# Shaping a helical minibinder against a DUF2808 protein

A surface of strands and loops poses an awkward chemical problem. Greasy side chains lie beside exposed backbone groups, so a binder has to cover the former without leaving the latter short of hydrogen bonds. Here that surface belonged to a DUF2808 domain-containing protein from Cyanobacteriota, and a 63-residue minibinder faced it with two helices.

Target sequence: MKKFLLNGLAALAMTSTLAVAAVPAAQATFTAATVSEAGILRGGQDHYFEVSVEGDSLQRVRVQCITFHELDGLEIFVGDKAVEPSVNYGFEEFTLTFAEPVPTDETIRIVMKNSRVRGTINAGIDVPYRVYGTYPNLGAEVPLGTAVIRTPGGGSR

Starting binder: MKYYLTPDHLEFQIDGVRRIIAHLERELAETSDPENRAYLEAALRYFRRKLADLEARLRAALQ

Computed backbone of the complex, before any changes:
Amino acid sequence: MKKFLLNGLAALAMTSTLAVAAVPAAQATFTAATVSEAGILRGGQDHYFEVSVEGDSLQRVRVQCITFHELDGLEIFVGDKAVEPSVNYGFEEFTLTFAEPVPTDETIRIVMKNSRVRGTINAGIDVPYRVYGTYPNLGAEVPLGTAVIRTPGGGSR
Amino acid sequence: MKYYLTPDHLEFQIDGVRRIIAHLERELAETSDPENRAYLEAALRYFRRKLADLEARLRAALQ
């Protein structure tokens, strides 16, 4: 039960006969994960976005925030389940590292608790989050898109 | 929710996609396993299409 039995099915590419060409091989495909949803919770106190995992499993998600963005904590979900990835806070960014790569067809939801810009909740501005994901099987970090949160006006602390 | 992409955001995505393409091209030069090559080639096709789309969107946004 070796991988070479799979080669036997598509077989014969190296020994080439026209019979190999008669079977439509499942062509390898790839589509990157993307930011698929974004919004506010608790009247704008929390910002969230979701990543629809596609292509392959994601090990890490890096989120770049705008200048002077602050938050009090993170809530992370894979599907309906709260998870506790490792978090590394950097300058105007944070990186989530999942204990197990998140598989395709899952949705990662990232909730940024008490999100503020210049100390203000609901500053009446658009708040972009640039999102990157790491696919261990590509050995690469991939831009997944930008989540843009339209904040209500009115401002509060 | 629709995402508004300004030229700055498009430029960051383009830069990231260019780096991924260069990385995948290097990986393909060093990879001999046929299954891994097929996977990397599929990823490379995707990112080349993505780059073309992002560049077109950037040109449109700068007009």
């Amino acid at each position: 039960m070796k991988k070479f039995l799979l080669n036997g099915l598509a077989a014969l590419a190296m020994t080439s006969t026209l019979a190999v060409a008669a079977v439509p091989a499942a062509q390898a495909t790839f589509t990157a994960a993307t930011v698929s949803e974004a919004g506010i919770l608790r009247g704008g106190q929390d910002h969230y976005f979701e990543v629809s995992v596609e292509g392959d499993s994601l090990q890490r998600v890096r989120v770049q925030c705008i200048t002077f963005h602050e938050l009090d904590g993170l809530e992370i979900f894979v599907g309906d389940k709260a998870v506790e990835p490792s978090v590394n806070y950097g300058f105007e960014e944070f990186t989530l590292t999942f204990a197990e790569p998140v598989p395709t067809d899952e949705t990662i939801r990232i909730v940024m608790k008490n999100s503020r810009v210049r100390g203000t909740i609901n500053a009446g501005i658009d708040v972009p989050y640039r999102v990157y994901g790491t696919y261990p099987n590509l050995g690469a970090e991939v831009p997944l898109g930008t989540a843009v949160i339209r904040t209500p006006g009115g401002g509060s602390r | 929710m629709k995402y508004y992409l300004t030229p700055d955001h498009l430029e960051f995505q383009i830069d990231g996609v260019r780096r991924i393409i260069a990385h995948l091209e290097r990986e393909l030069a060093e990879t001999s396993d046929p299954e891994n090559r097929a996977y990397l080639e599929a990823a490379l096709r995707y990112f080349r299409r993505k780059l073309a789309d992002l560049e077109a969107r950037l040109r449109a946004a700068l007009q």

Every structure and binding outcome here was predicted by computation, and none was measured. Each design made replacements in the current lead, initially the starting binder, and was compared with it.

## p.Ala42Glu and p.Ala43Glu

Together, p.Ala42Glu and p.Ala43Glu were predicted to be severely damaging. In helix 2, Ala42 had rested against target Ala28 and Thr29, and Ala43 against target Phe30. No reliable complex emerged for the variant. Large, charged groups probably suited this close fit poorly, though neither replacement could be blamed alone.

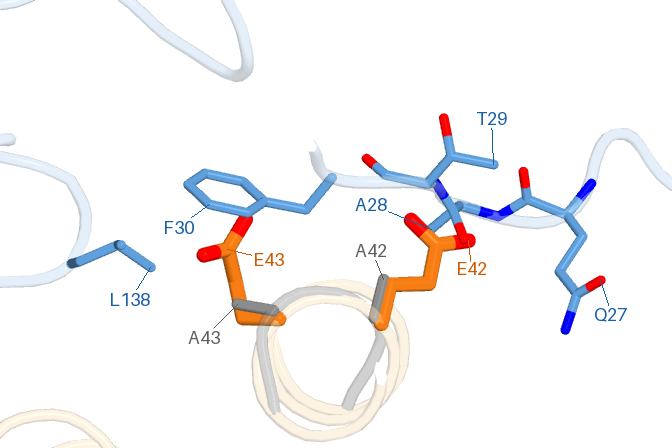
Replacements p.Ala42Glu and p.Ala43Glu are overlaid on the earlier pose near target Ala28, Thr29 and Phe30, with old side chains gray, new ones orange and target residues blue. The close-ups each come from a single predicted structure, whose polar contacts are dashed; some don't hold up in repeat predictions, and the text doesn't count them.

## p.His23Asn and p.Ala38Phe

Computed binding went down sharply with p.His23Asn and p.Ala38Phe. His23 in helix 1 had hydrogen-bonded to the backbone of target Leu138 and Gly139 and touched Ala140, while Ala38 in helix 2 only grazed target Ala28. The variant could not be placed with confidence. Asparagine's shorter reach, phenylalanine's bulk or both may have been responsible.

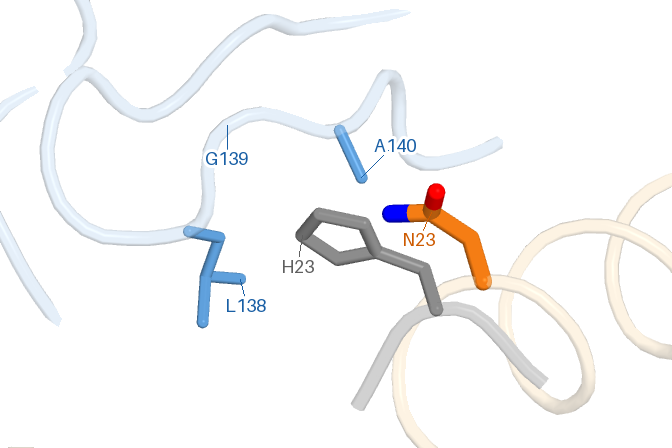
Replacement p.His23Asn is shown beside target Leu138, Gly139 and Ala140.

## p.Ala42Val

The p.Ala42Val design was expected to be a weaker binder. Valine kept alanine's contacts with target Ala28 and Thr29 and added Phe30, but binder Tyr39 lost its own contact with that ring. The branched side chain may have crowded its neighbour.

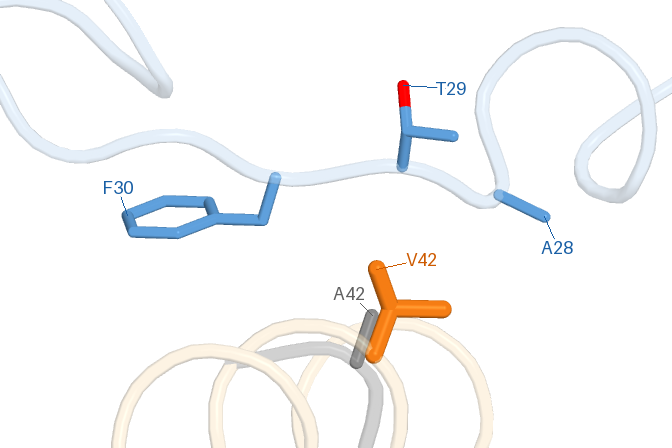
Replacement p.Ala42Val appears with target Ala28, Thr29 and Phe30.

## p.Phe47Trp

In helix 2, p.Phe47Trp was predicted to be harmful. Like phenylalanine, tryptophan lay against target Phe30, Ala32 and Val142, and it also reached Pro143. Elsewhere, target Thr146 gained a hydrogen bond from binder Gln13 but lost contact with binder His9. The larger ring perhaps altered how the helices sat.

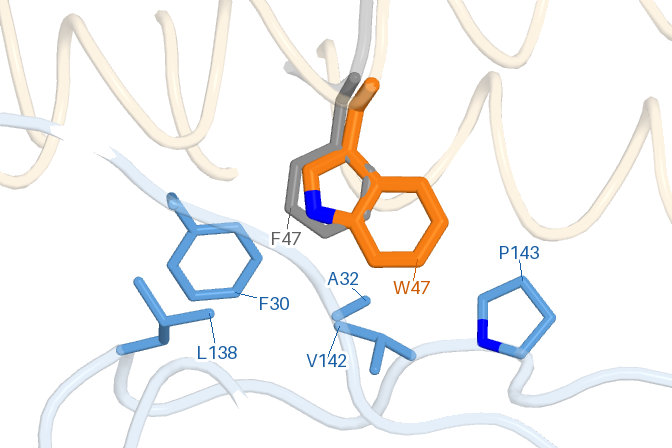
Replacement p.Phe47Trp is drawn among target Phe30, Ala32, Val142 and Pro143.

## p.Gln13Met

With p.Gln13Met, computed binding went up greatly, and this design became the current lead. Glutamine in helix 1 had only brushed target Pro143, Gly145 and Thr146, whereas methionine settled onto Pro143 and Gly145. A flexible, nonpolar side chain plausibly covered this stretch of strand without the cost of stripping water from an amide.

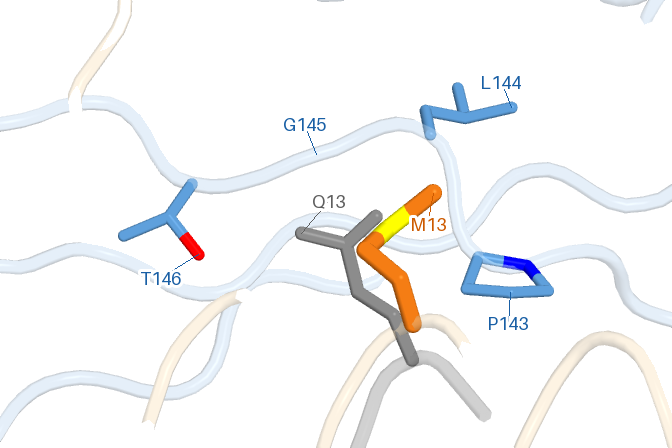
Replacement p.Gln13Met faces target Pro143, Leu144, Gly145 and Thr146.

## p.Tyr46Ser

The helix 2 replacement p.Tyr46Ser was predicted to be very harmful. Tyrosine had spanned target Phe30, Thr31 and Ala32. Serine touched only Phe30, hydrogen-bonding to its backbone, and binder Arg45 lost its bond to the backbone of target Ala28. The new bond apparently could not make up for the ring's broad coverage.

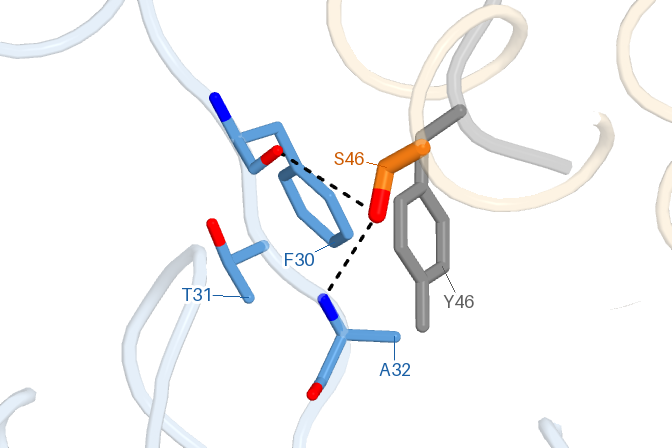
Replacement p.Tyr46Ser is shown with target Phe30, Thr31 and Ala32.

## p.His9Asp

Computed binding went down with p.His9Asp in helix 1. Histidine had contacted target Gly145 and Thr146, hydrogen-bonding to the latter. Aspartate still touched Thr146 and formed a salt bridge with target Arg130, but gave up the other interactions. Water competes strongly for charged groups, which may have made this a poor trade.

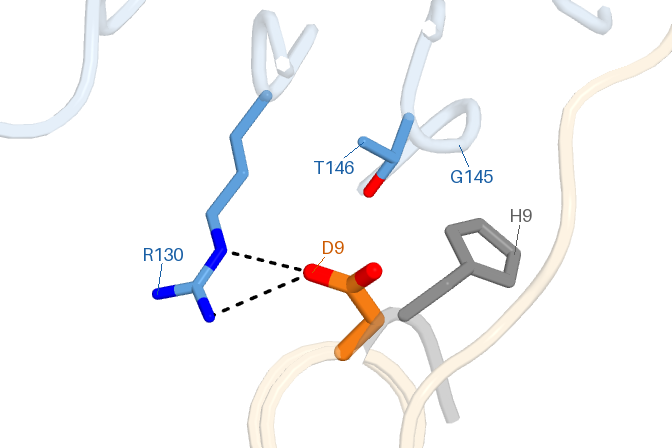
Replacement p.His9Asp appears near target Arg130, Gly145 and Thr146.

## p.Gly16Tyr

The p.Gly16Tyr design was expected to be a far weaker binder. Glycine in helix 1 had scarcely met target Pro143. Tyrosine pressed against target Tyr132 and Pro143 and hydrogen-bonded to the Glu141 backbone, but the binder shifted. Although its Leu24 reached target Leu138, its Phe12 left target Tyr132 and its Ile20 left target Ala140 and Val142. The ring probably acted as a wedge.

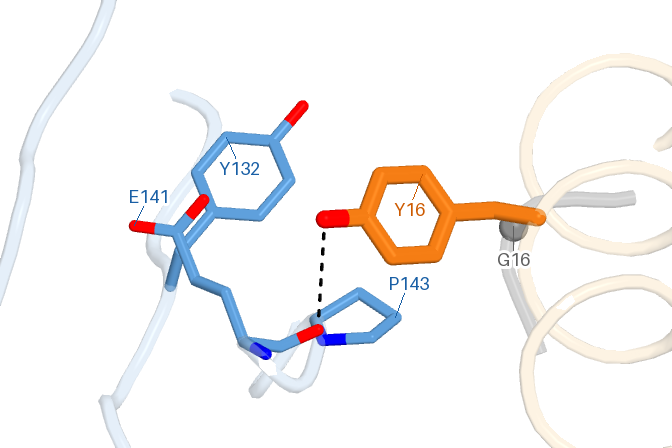
Replacement p.Gly16Tyr is drawn with target Tyr132, Glu141 and Pro143.

## p.Ile20Val

Further along helix 1, p.Ile20Val was predicted to be advantageous and was carried forward. Isoleucine had touched target Ala140 and Val142, while valine, one carbon smaller, retained only Val142. The contacts alone did not explain the gain, though less bulk may have let the helix sit more comfortably.

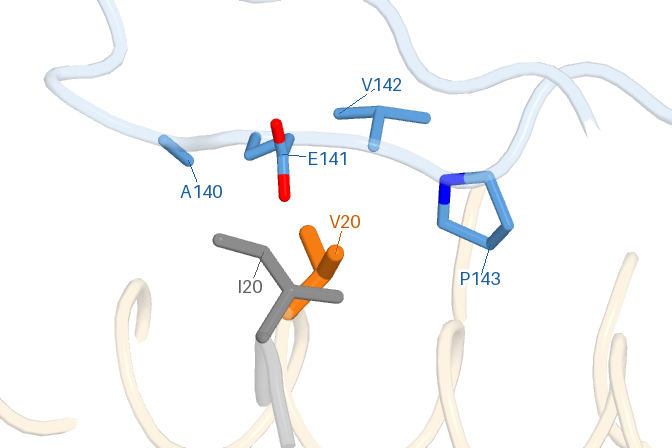
Replacement p.Ile20Val lies opposite target Ala140, Glu141, Val142 and Pro143.

## p.Tyr4Asp and p.Asn36Arg

The pair p.Tyr4Asp and p.Asn36Arg was predicted to be helpful, and both joined the current lead. Binder position 4, in a loop, made no lasting target contact as either residue. Neither had Asn36 in helix 2, but arginine hydrogen-bonded to the backbone of target Asn137. Its longer reach offered one explanation, although the replacements were never assessed separately.

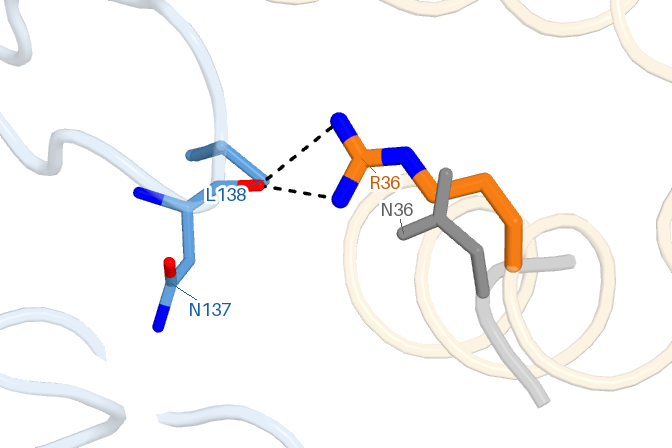
Replacement p.Asn36Arg is shown beside target Asn137 and Leu138.

## p.Phe12Met

After p.Phe12Met, computed binding went down steeply. From helix 1, phenylalanine had covered target Arg130, Tyr132, Pro143 and Gly145, of which methionine kept only Arg130. Binder Met13 also traded target Leu144 for Gly145. A flat ring seemed to bridge these strands in a way that a slender chain could not.

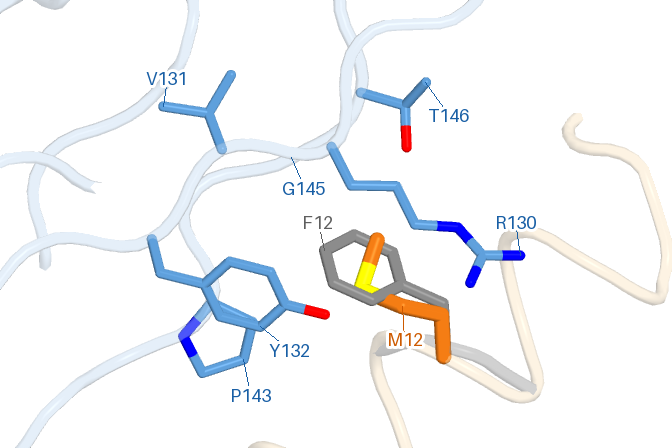
Replacement p.Phe12Met appears with target Arg130, Tyr132, Pro143 and Gly145.

## p.Tyr46Phe

The replacement p.Tyr46Phe was predicted to be tolerated, with binding about unchanged, so the current lead kept tyrosine. Phenylalanine preserved the contacts with target Phe30, Thr31 and Ala32, although binder Leu24 parted from target Leu138. The hydroxyl therefore appeared dispensable.

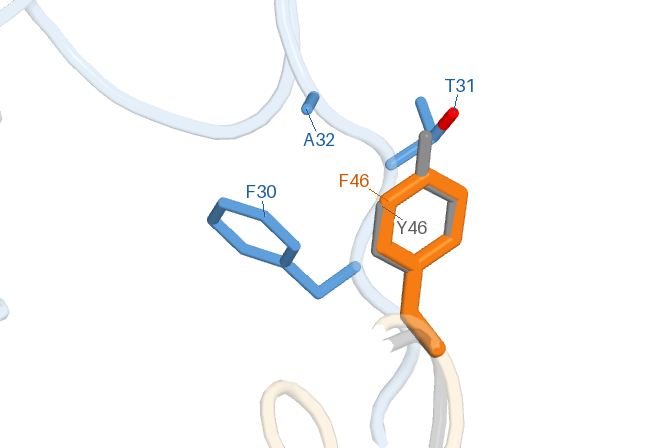
Replacement p.Tyr46Phe is drawn against target Phe30, Thr31 and Ala32.

## p.Tyr3Lys

A weaker binder was expected from p.Tyr3Lys. This loop tyrosine had lain on target Pro128, Thr146 and Val148. Lysine instead formed a salt bridge with target Asp126 while approaching the similarly charged target Arg150. Among other rearrangements, binder His9 lost its hydrogen bond to target Thr146. Lost packing, perhaps with some repulsion, likely outweighed the new charge pair.

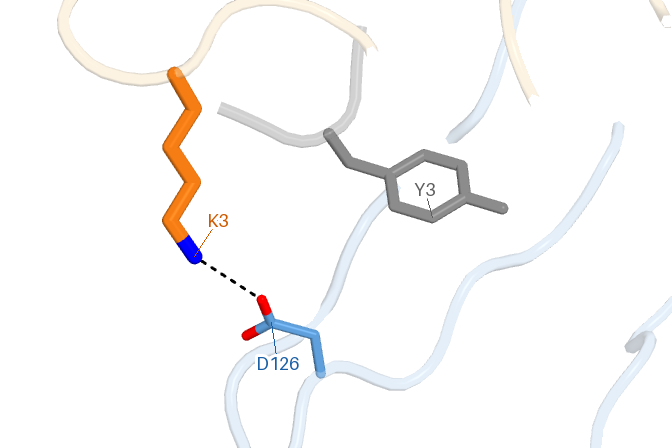
Replacement p.Tyr3Lys is shown near target Asp126, with the old binder overlaid on the new pose.

## p.Tyr46Met

The p.Tyr46Met replacement was predicted to be highly damaging. Methionine touched target Phe30, Thr31 and Ala32 just as tyrosine had, so the contacts left the drop unexplained. A flexible chain may have reached the same residues without matching a rigid ring's fit.

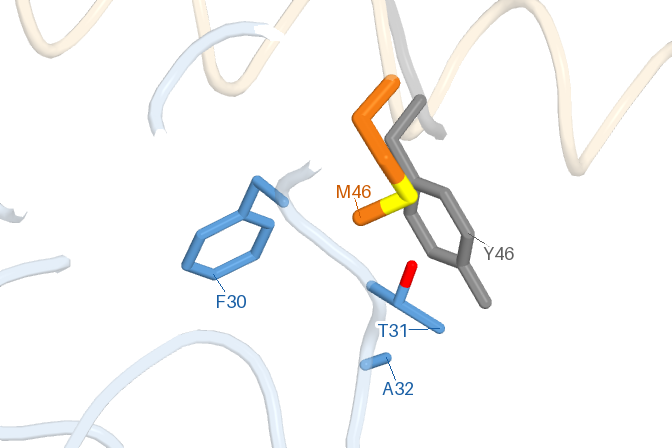
Replacement p.Tyr46Met appears beside target Phe30, Thr31 and Ala32.

## p.Tyr3Asp

With p.Tyr3Asp, computed binding went down. Tyrosine's contacts with target Pro128, Thr146 and Val148 vanished, and aspartate found no stable partner, although binder His9 and Met13 gained packing against target Thr146 and Gly145, respectively. Since both charges fared poorly here, the missing ring was the likelier common cause.

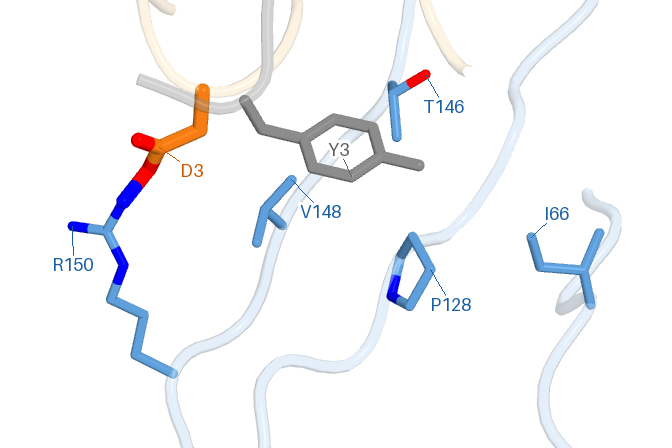
Replacement p.Tyr3Asp is drawn with target Pro128, Thr146, Val148 and Arg150.

## p.Tyr46Ile

The design carrying p.Tyr46Ile was expected to be a much weaker binder. Where tyrosine had covered target Phe30 through Ala32, isoleucine merely skimmed Thr31. Binder Tyr39 and Ala42 picked up target Gln27, but binder Ala43 lost target Phe30 and binder Tyr3 lost target Pro128. A short, branched side chain was probably a poor shape for this target loop.

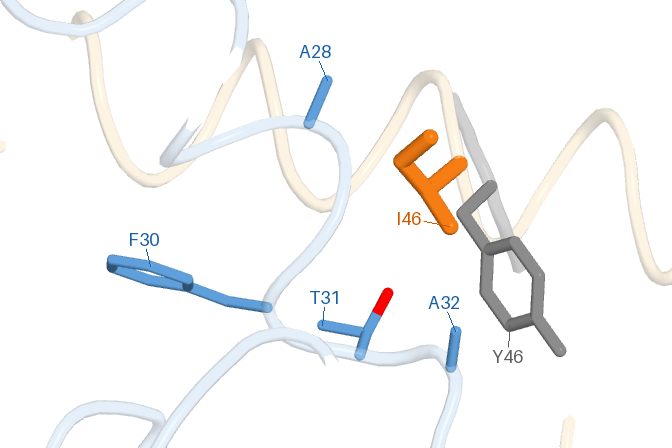
Replacement p.Tyr46Ile is shown near target Ala28, Phe30, Thr31 and Ala32.

## p.Ala43Tyr and p.Phe47Trp

Combining p.Ala43Tyr with p.Phe47Trp was predicted to be severely harmful. Tyr43 kept alanine's contact with target Phe30 and added Tyr135 and Leu138, while Trp47 held target Ala32 and Val142 but lost Phe30. Binder Tyr3, Phe12 and Met13 also shed some packing. Overcrowding seemed likely, though tyrosine's share was uncertain, as tryptophan alone had lowered computed binding in an earlier lead.

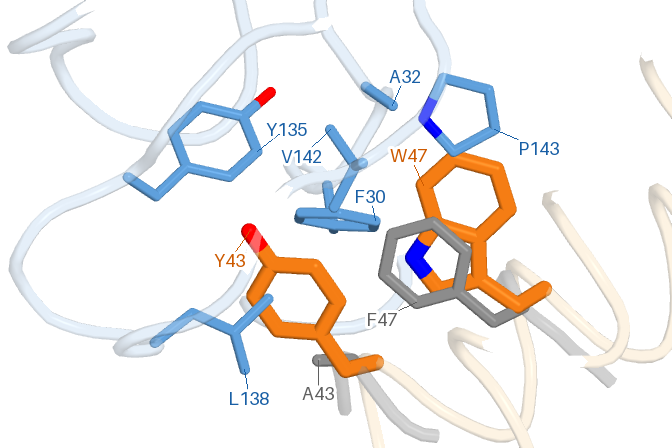
Replacements p.Ala43Tyr and p.Phe47Trp appear among target Phe30, Ala32, Tyr135, Leu138 and Val142.

## The final design

The best design carried p.Tyr4Asp, p.Gln13Met, p.Ile20Val and p.Asn36Arg. It was expected to be a far stronger binder than the start, and its interface was modelled with confidence.

Final binder: MKYDLTPDHLEFMIDGVRRVIAHLERELAETSDPERRAYLEAALRYFRRKLADLEARLRAALQ

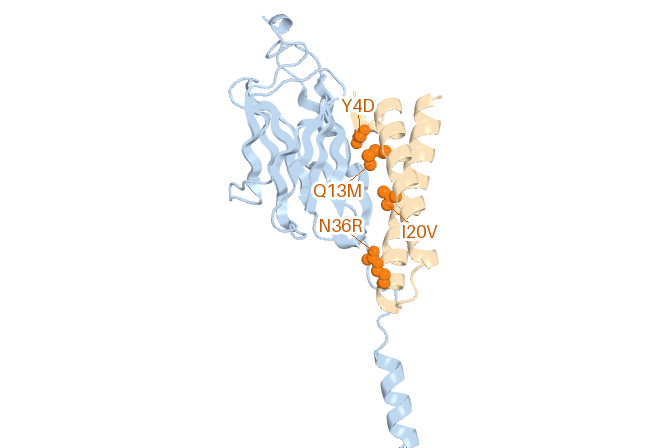
The whole final complex is shown with the target pale blue, the binder pale orange and side chains that differ from the start as orange spheres.

## What this target wants from a binder

The predictions favored aromatic rings at key binder positions: Tyr3 on target Pro128, Thr146 and Val148; Phe12 across target Arg130, Tyr132, Pro143 and Gly145; and Phe47 against target Phe30, Ala32 and Val142. At binder position 46, tyrosine or phenylalanine suited the target loop from Phe30 to Ala32, whereas serine, methionine and isoleucine fell far short.

Between the rings, they favored nonpolar Met13 on target Pro143 and Leu144, compact Val20 on target Val142, and small residues at binder positions 16, 42 and probably 43. Hydrogen bonds completed the modelled interface, linking binder His9 to target Thr146, binder Tyr39 to target Asp56, and binder His23 and Arg36 to the target backbone from Asn137 to Gly139.

The predictions argued against extra bulk where the helices lay close to the target, tryptophan at binder position 47, and trading established packing for a salt bridge. An added contact was a poor guide by itself, because it often came with losses elsewhere along the interface.